Q: How does a small protein grip a surface where greasy side chains lie among charged ones? It has to cover the former while finding partners for the latter. The target here is the toxin component of a Fic family toxin-antitoxin system from Streptomyces.

Target sequence: MQLTIDRAWLLEIIEQRLQDRPDVVDWGATAAAVARHKDSVFDQVVYPEPHHRAAALLQSLLRIPALSHSNELFALSVAYGFLNMCGLTVSAKAEEVGDLVEATLAGTLDVRQIAEHFRNWTR

Starting minibinder, 67 residues: MSREEREEAARFFRRRARRVLRGESIPPEDRAELERLAEAYARGEPEVEDDDLNILVVAYYRRIRRR

A: Every structure and binding outcome here is computed, not measured. The binder's third helix lies against target Leu73, Leu76, Tyr80, Ala94 and Val97, with target Arg17, Glu72 and Glu102 offering charges. Each step is compared with the parent, meaning the best design so far.

Q: Can glutamate in place of Asp52 be regarded as beneficial for engaging the target?

A: No, it is predicted to be detrimental. Binder Asp52 forms a salt bridge with target Arg17, which glutamate only grazes. Binder Ile55 and Ala59 also lose contacts, though Arg62 and Arg66 gain some. The charge is unchanged, so the extra length is the likely problem.

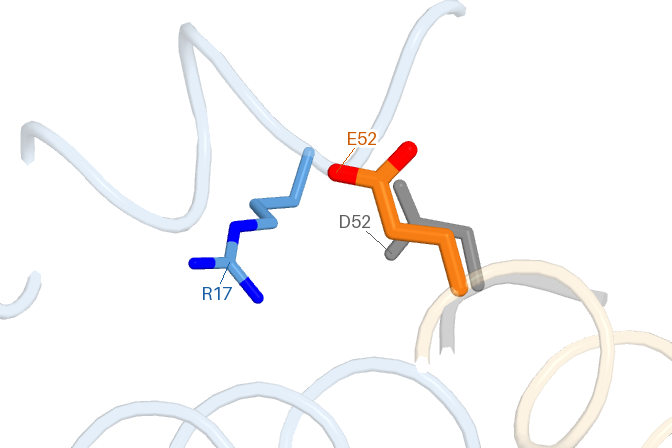
Glutamate in place of Asp52 beside target Arg17, with the old side chain gray, the new one orange and the target's residues blue. Here and below, any dashes link polar atoms that lie close in one sampled model; the text goes by what most predictions agree on, which may be fewer bonds.

Q: How would you rate valine in place of Ala59?

A: Beneficial, most likely. Alanine touches target Leu73, while valine reaches target Glu72 as well. Its two extra methyl groups plausibly fill spare room. This variant becomes the parent.

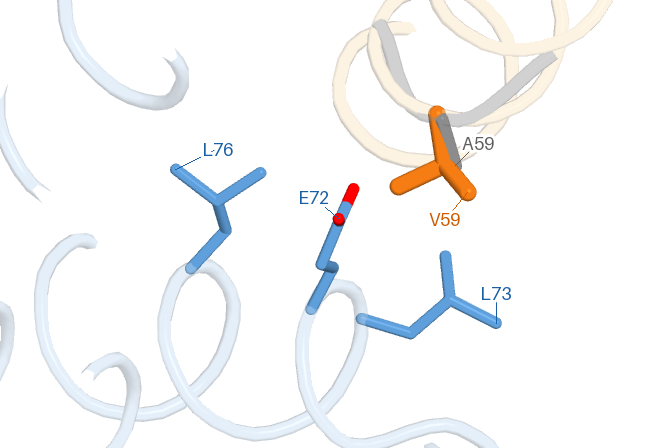
Valine in place of Ala59, with target Glu72, Leu73 and Leu76.

Q: Do aspartate in place of Ala9 and tyrosine in place of Arg18 together push affinity up or down?

A: Up, by prediction. Position 9 has no steady target contact either way. Tyrosine keeps arginine's contact with target Gln19 and adds Leu73. Elsewhere, binder Arg65 gains a salt bridge to target Asp99, and binder Asn54 loses its hydrogen bond to target Tyr80. Neither substitution can be credited alone, and both carry forward.

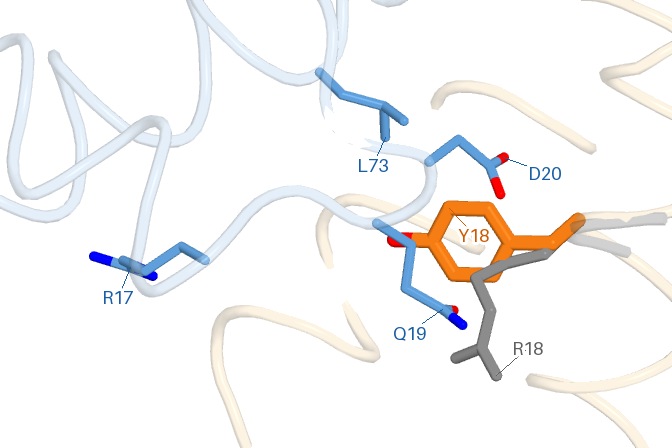
Tyrosine in place of Arg18, with target Gln19 and Leu73.

Q: What happens when the binder carries tryptophan in place of Asn54?

A: Binding probably improves. Asparagine only brushes target Tyr80 and Ala92, whereas tryptophan hydrogen-bonds to Tyr80 and lies against it, Lys93 and Ala94. The broad ring seems to cover surface that the small amide leaves open. Among other shifts, binder Leu56 now meets target Leu73, while binder Val58 leaves target Leu76. Tryptophan joins the parent.

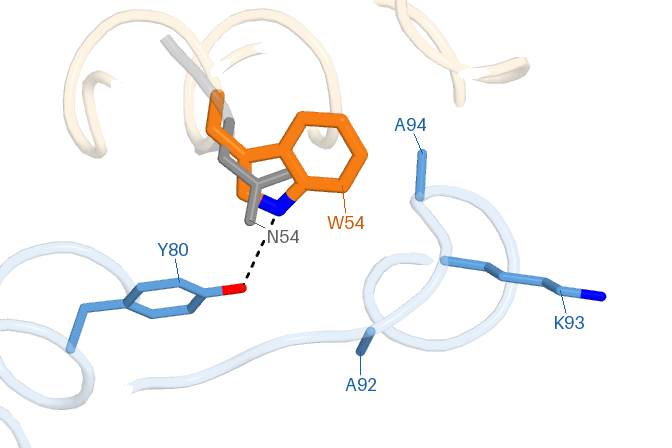
Tryptophan in place of Asn54, with target Tyr80, Lys93 and Ala94.

Q: Is binding enhanced by arginine in place of Tyr18 plus glutamine in place of Trp54?

A: No, it is predicted to diminish. Arginine stays with target Gln19 but loses Leu73. Glutamine keeps a hydrogen bond to target Tyr80 but none of the ring's packing. This step alone cannot apportion the blame.

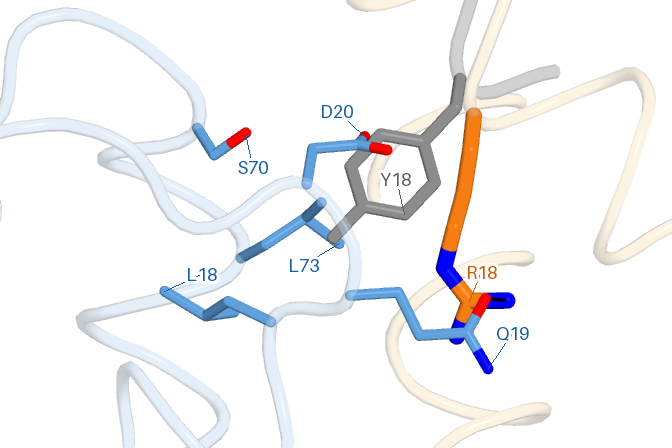
Arginine in place of Tyr18, with target Gln19, Asp20 and Leu73.

Q: Can leucine in place of Ile55 be considered beneficial?

A: No, it is modelled as detrimental. Isoleucine nestles among target Leu73, Leu76, Ser77 and Tyr80. Leucine loses Leu73, as does neighbouring binder Leu56. Since leucine and isoleucine are isomers, the position of the branch appears to matter.

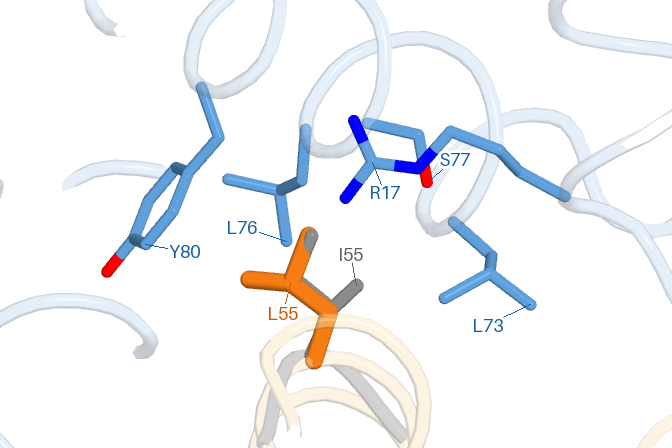
Leucine in place of Ile55, with target Leu73, Leu76, Ser77 and Tyr80.

Q: Rate glutamate in place of Asp52 combined with leucine in place of Ile55.

A: Harmful, most likely. The separate losses recur: position 52 gives up its salt bridge to target Arg17, and position 55 its contact with target Leu73. Neither substitution rescues the other.

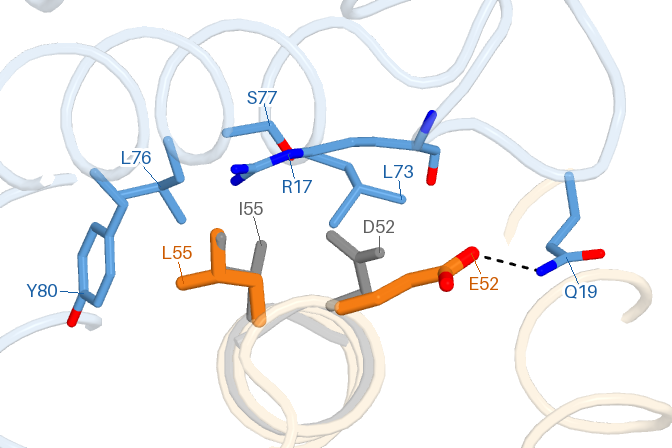
Leucine in place of Ile55 and glutamate in place of Asp52, with target Arg17, Leu73 and Tyr80.

Q: Which way does methionine in place of Ile55 push affinity?

A: Down, in the predictions. Like leucine, it keeps target Leu76, Ser77 and Tyr80 but misses Leu73. A flexible greasy chain apparently cannot replace isoleucine's branch close to the backbone.

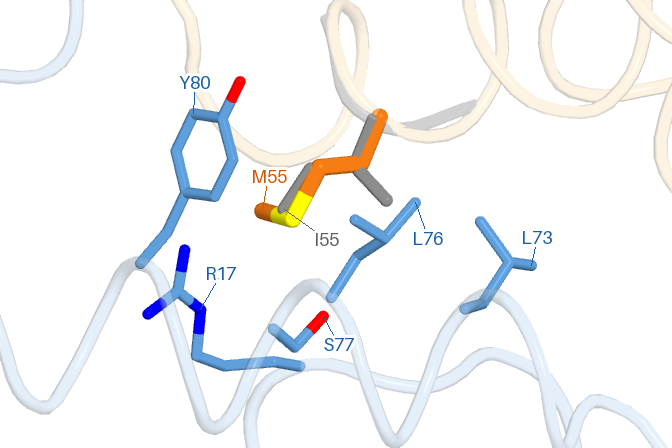
Methionine in place of Ile55, with target Leu73, Leu76, Ser77 and Tyr80.

Q: What happens with tryptophan in place of Leu56?

A: Binding probably deteriorates sharply. Leucine rests against target Leu73, but with tryptophan the binder cannot be placed reliably. The ring may be too bulky, though there are no dependable contacts to confirm that.

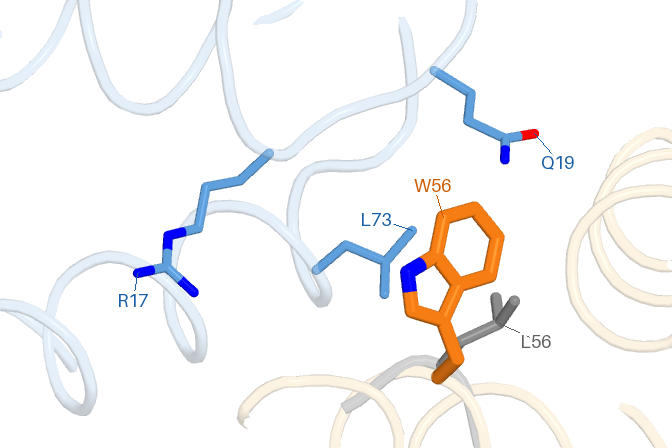
Tryptophan in place of Leu56, with target Arg17, Gln19 and Leu73.

Q: Is binding enhanced by glutamine in place of Tyr18?

A: No, it is predicted to be essentially unaltered. Glutamine preserves the hydrogen bond to the backbone of target Gln19 and the contacts with Gln19 and Leu73. An added hydrogen bond to target Ser70 brings no clear gain, so the parent keeps tyrosine.

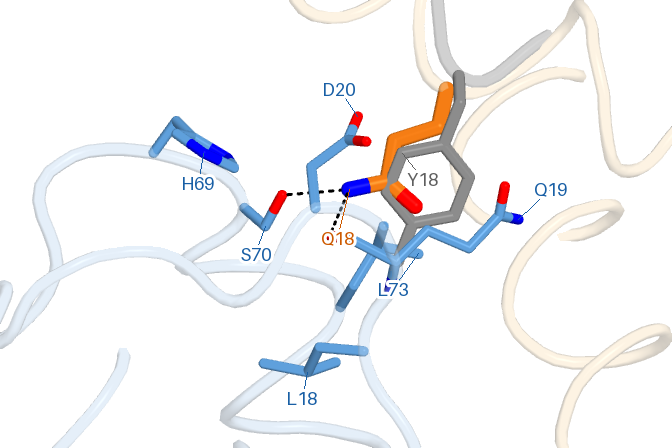
Glutamine in place of Tyr18, with target Gln19, Ser70 and Leu73.

Q: Can arginine in place of Tyr18, on its own, be regarded as beneficial?

A: No, it is computed to be inconsequential. Arginine still touches target Gln19, though the backbone hydrogen bond and the contact with target Leu73 disappear. This suggests that glutamine at 54 is behind the earlier paired loss. It also cautions against crediting Tyr18 for the earlier paired gain.

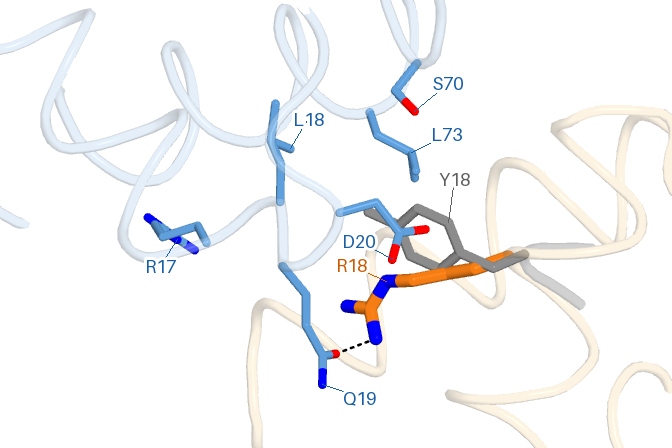
Arginine in place of Tyr18, with target Arg17, Gln19 and Leu73.

Q: How does asparagine in place of Ile55 rate?

A: Very harmful, most likely. Of isoleucine's partners on the target, only Leu76 remains. A small polar amide presumably fills this largely greasy spot poorly, and burying it costs hydrogen bonds to water.

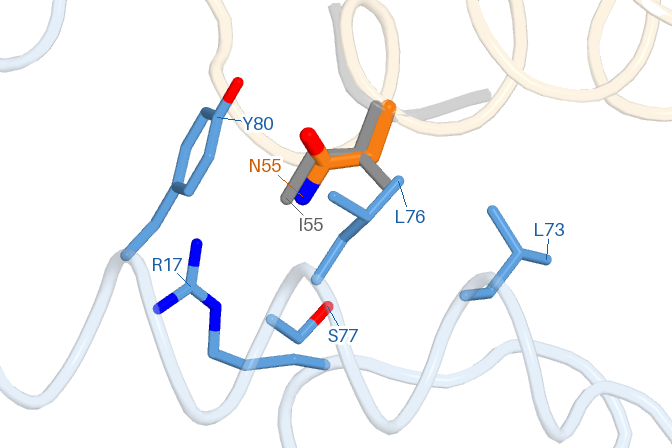
Asparagine in place of Ile55, with target Leu73, Leu76, Ser77 and Tyr80.

Q: Does lysine in place of Ile55 move affinity up or down?

A: Far down, by prediction. No trustworthy bound arrangement emerges. A reasonable inference is that a charge is poorly tolerated where isoleucine sits among the target's leucines and Tyr80.

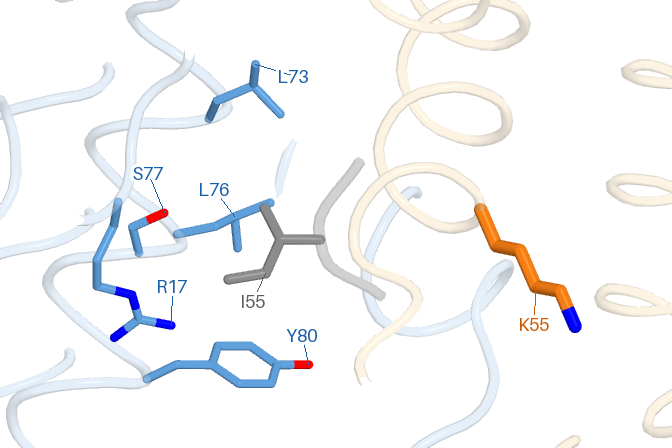
Lysine in place of Ile55, laid onto the parent's pose, with target Leu73, Leu76 and Tyr80.

Q: What happens to binding with phenylalanine in place of Tyr18?

A: It probably stays level. The ring still lies against target Gln19 and Leu73, but without the hydroxyl there is no hydrogen bond to the Gln19 backbone. That bond seems to contribute little, as arginine also suggests. The parent is unchanged.

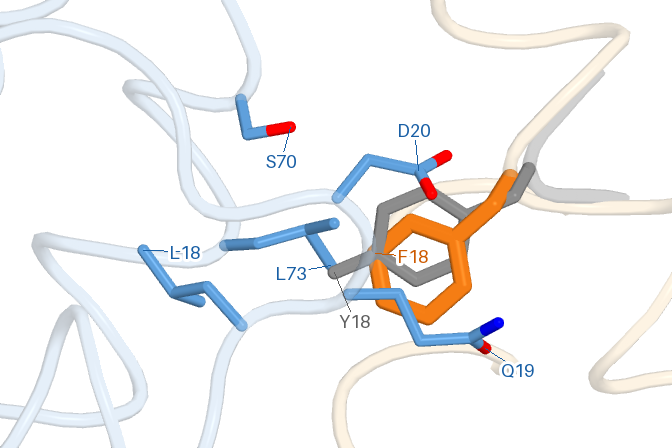
Phenylalanine in place of Tyr18, with target Gln19, Ser70 and Leu73.

Q: Does tyrosine in place of Arg62 enhance binding?

A: No, the expected binding is diminished. Arginine lies along target Gly98 and Val101 while forming salt bridges with Glu72 and Glu102. Tyrosine keeps that packing and touches Glu102, but makes neither bridge. The positive charge is probably what is missed.

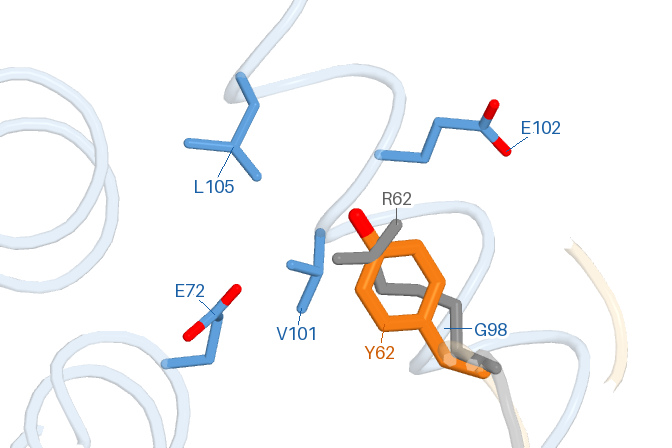
Tyrosine in place of Arg62, with target Glu72, Val101 and Glu102.

Q: Can phenylalanine in place of Trp54 be counted as beneficial?

A: No, it is predicted to be inconsequential. Phenylalanine covers target Tyr80, Lys93 and Ala94 without tryptophan's hydrogen bond. Glutamine, in its paired step, keeps the bond without the packing and fares worse, so the aromatic surface seems the useful part. Tryptophan stays.

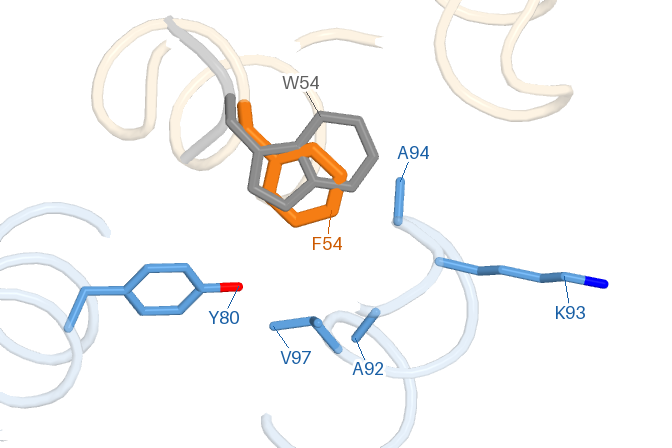
Phenylalanine in place of Trp54, with target Tyr80, Lys93 and Ala94.

Q: Rate methionine in place of Ile55 together with leucine in place of Val58.

A: Harmful, most likely. Methionine again misses target Leu73. Leucine keeps target Ala94 and Val97 and reaches Tyr80, but binder Trp54 stops packing against that tyrosine, and binder Asp51 loses its hydrogen bond to target Asn84. Leucine does not rescue methionine, and its own effect remains unknown.

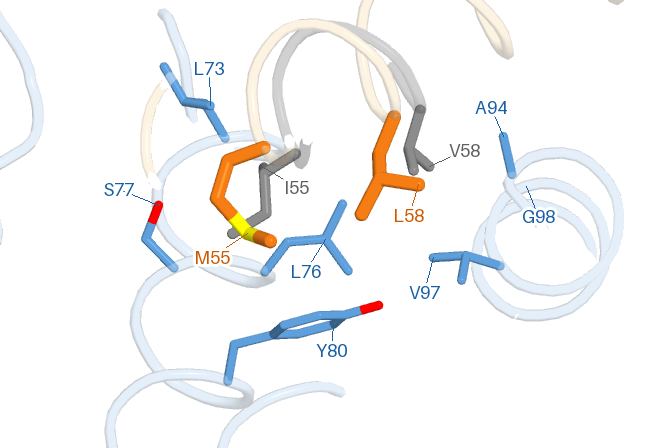
Methionine in place of Ile55 and leucine in place of Val58, with target Leu73, Tyr80, Ala94 and Val97.

Q: In your opinion, does proline in place of Asp52 push affinity up or down?

A: Steeply down, as modelled. The salt bridge to target Arg17 vanishes, and proline instead meets target Leu76, Ser77 and Tyr80, where binder Ile55 sits in the parent. That suggests a shifted binder, perhaps because proline both removes the charge and constrains the backbone.

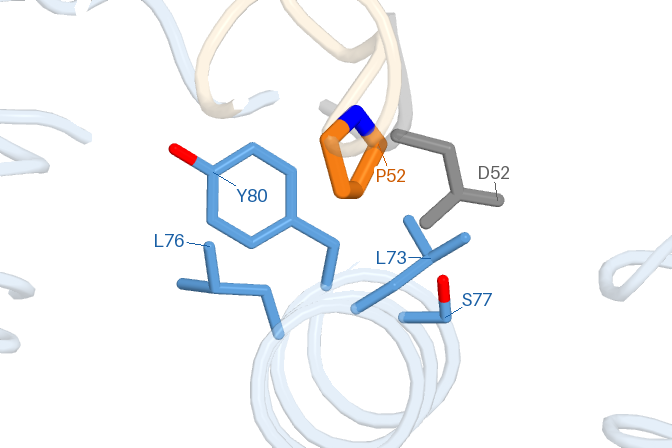
Proline in place of Asp52, with the parent laid onto the new pose beside target Leu76, Ser77 and Tyr80.

Q: What happens with isoleucine in place of Ala42 and lysine in place of Trp54?

A: Binding probably deteriorates. Isoleucine settles against target Ala94, which alanine hardly reaches. Lysine trades the ring's contacts for a hydrogen bond to the backbone of target Val90, and binder Arg65 and Arg66 lose their salt bridges. Losing the ring is a plausible cause, but neither substitution is tested alone.

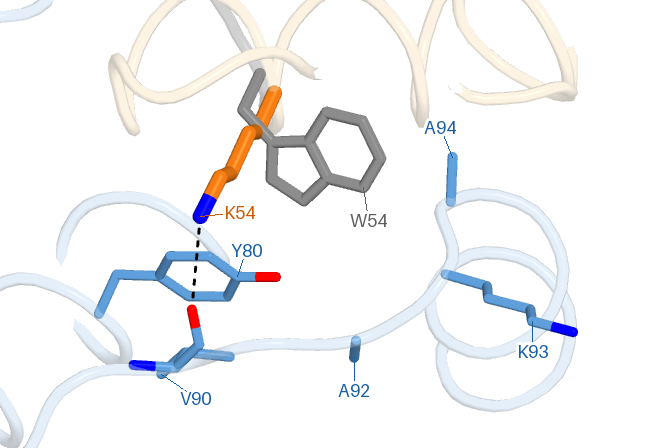
Lysine in place of Trp54, with target Tyr80, Val90, Lys93 and Ala94.

Q: Which design comes out best overall?

A: The one carrying aspartate in place of Ala9, tyrosine in place of Arg18, tryptophan in place of Asn54 and valine in place of Ala59. Its predicted binding is far better than the starting design's, and its interface is modelled with confidence.

Final sequence: MSREEREEDARFFRRRAYRVLRGESIPPEDRAELERLAEAYARGEPEVEDDDLWILVVVYYRRIRRR

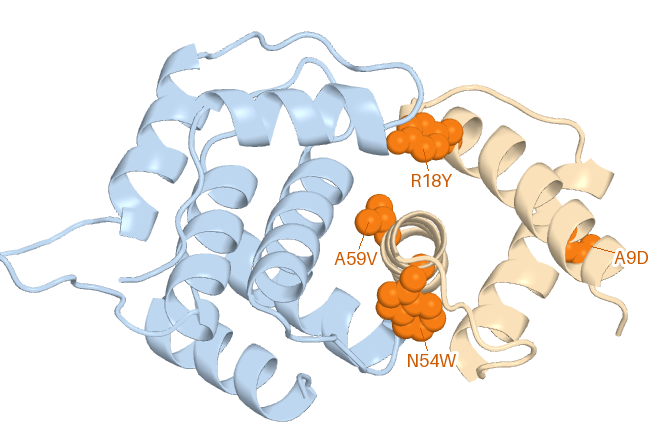
The whole final complex, with the target pale blue, the binder pale orange and the side chains that differ from the start as orange spheres.

Q: So what does this target want from a binder?

A: The predictions favor a helix with a closely fitted hydrophobic face. At its centre they favor isoleucine at binder position 55, which reaches target Leu73 as well as Leu76, Ser77 and Tyr80. Position 54 does best with an aromatic ring, tryptophan or phenylalanine, over target Tyr80, Lys93 and Ala94. Valine is preferred to alanine at 59, against target Glu72 and Leu73.

Around that face they favor matched charges: aspartate at 52 for target Arg17, and arginine at 62 for target Glu72 and Glu102. Binder position 18 is permissive, with tyrosine, phenylalanine, glutamine and arginine faring about equally.

They argue most strongly against asparagine or lysine at 55, tryptophan at 56 and proline at 52. Tyrosine at 62 is also disfavored, as are the seemingly conservative choices of glutamate at 52 and leucine or methionine at 55. At these last two positions, the side chain's shape appears to matter along with its chemistry.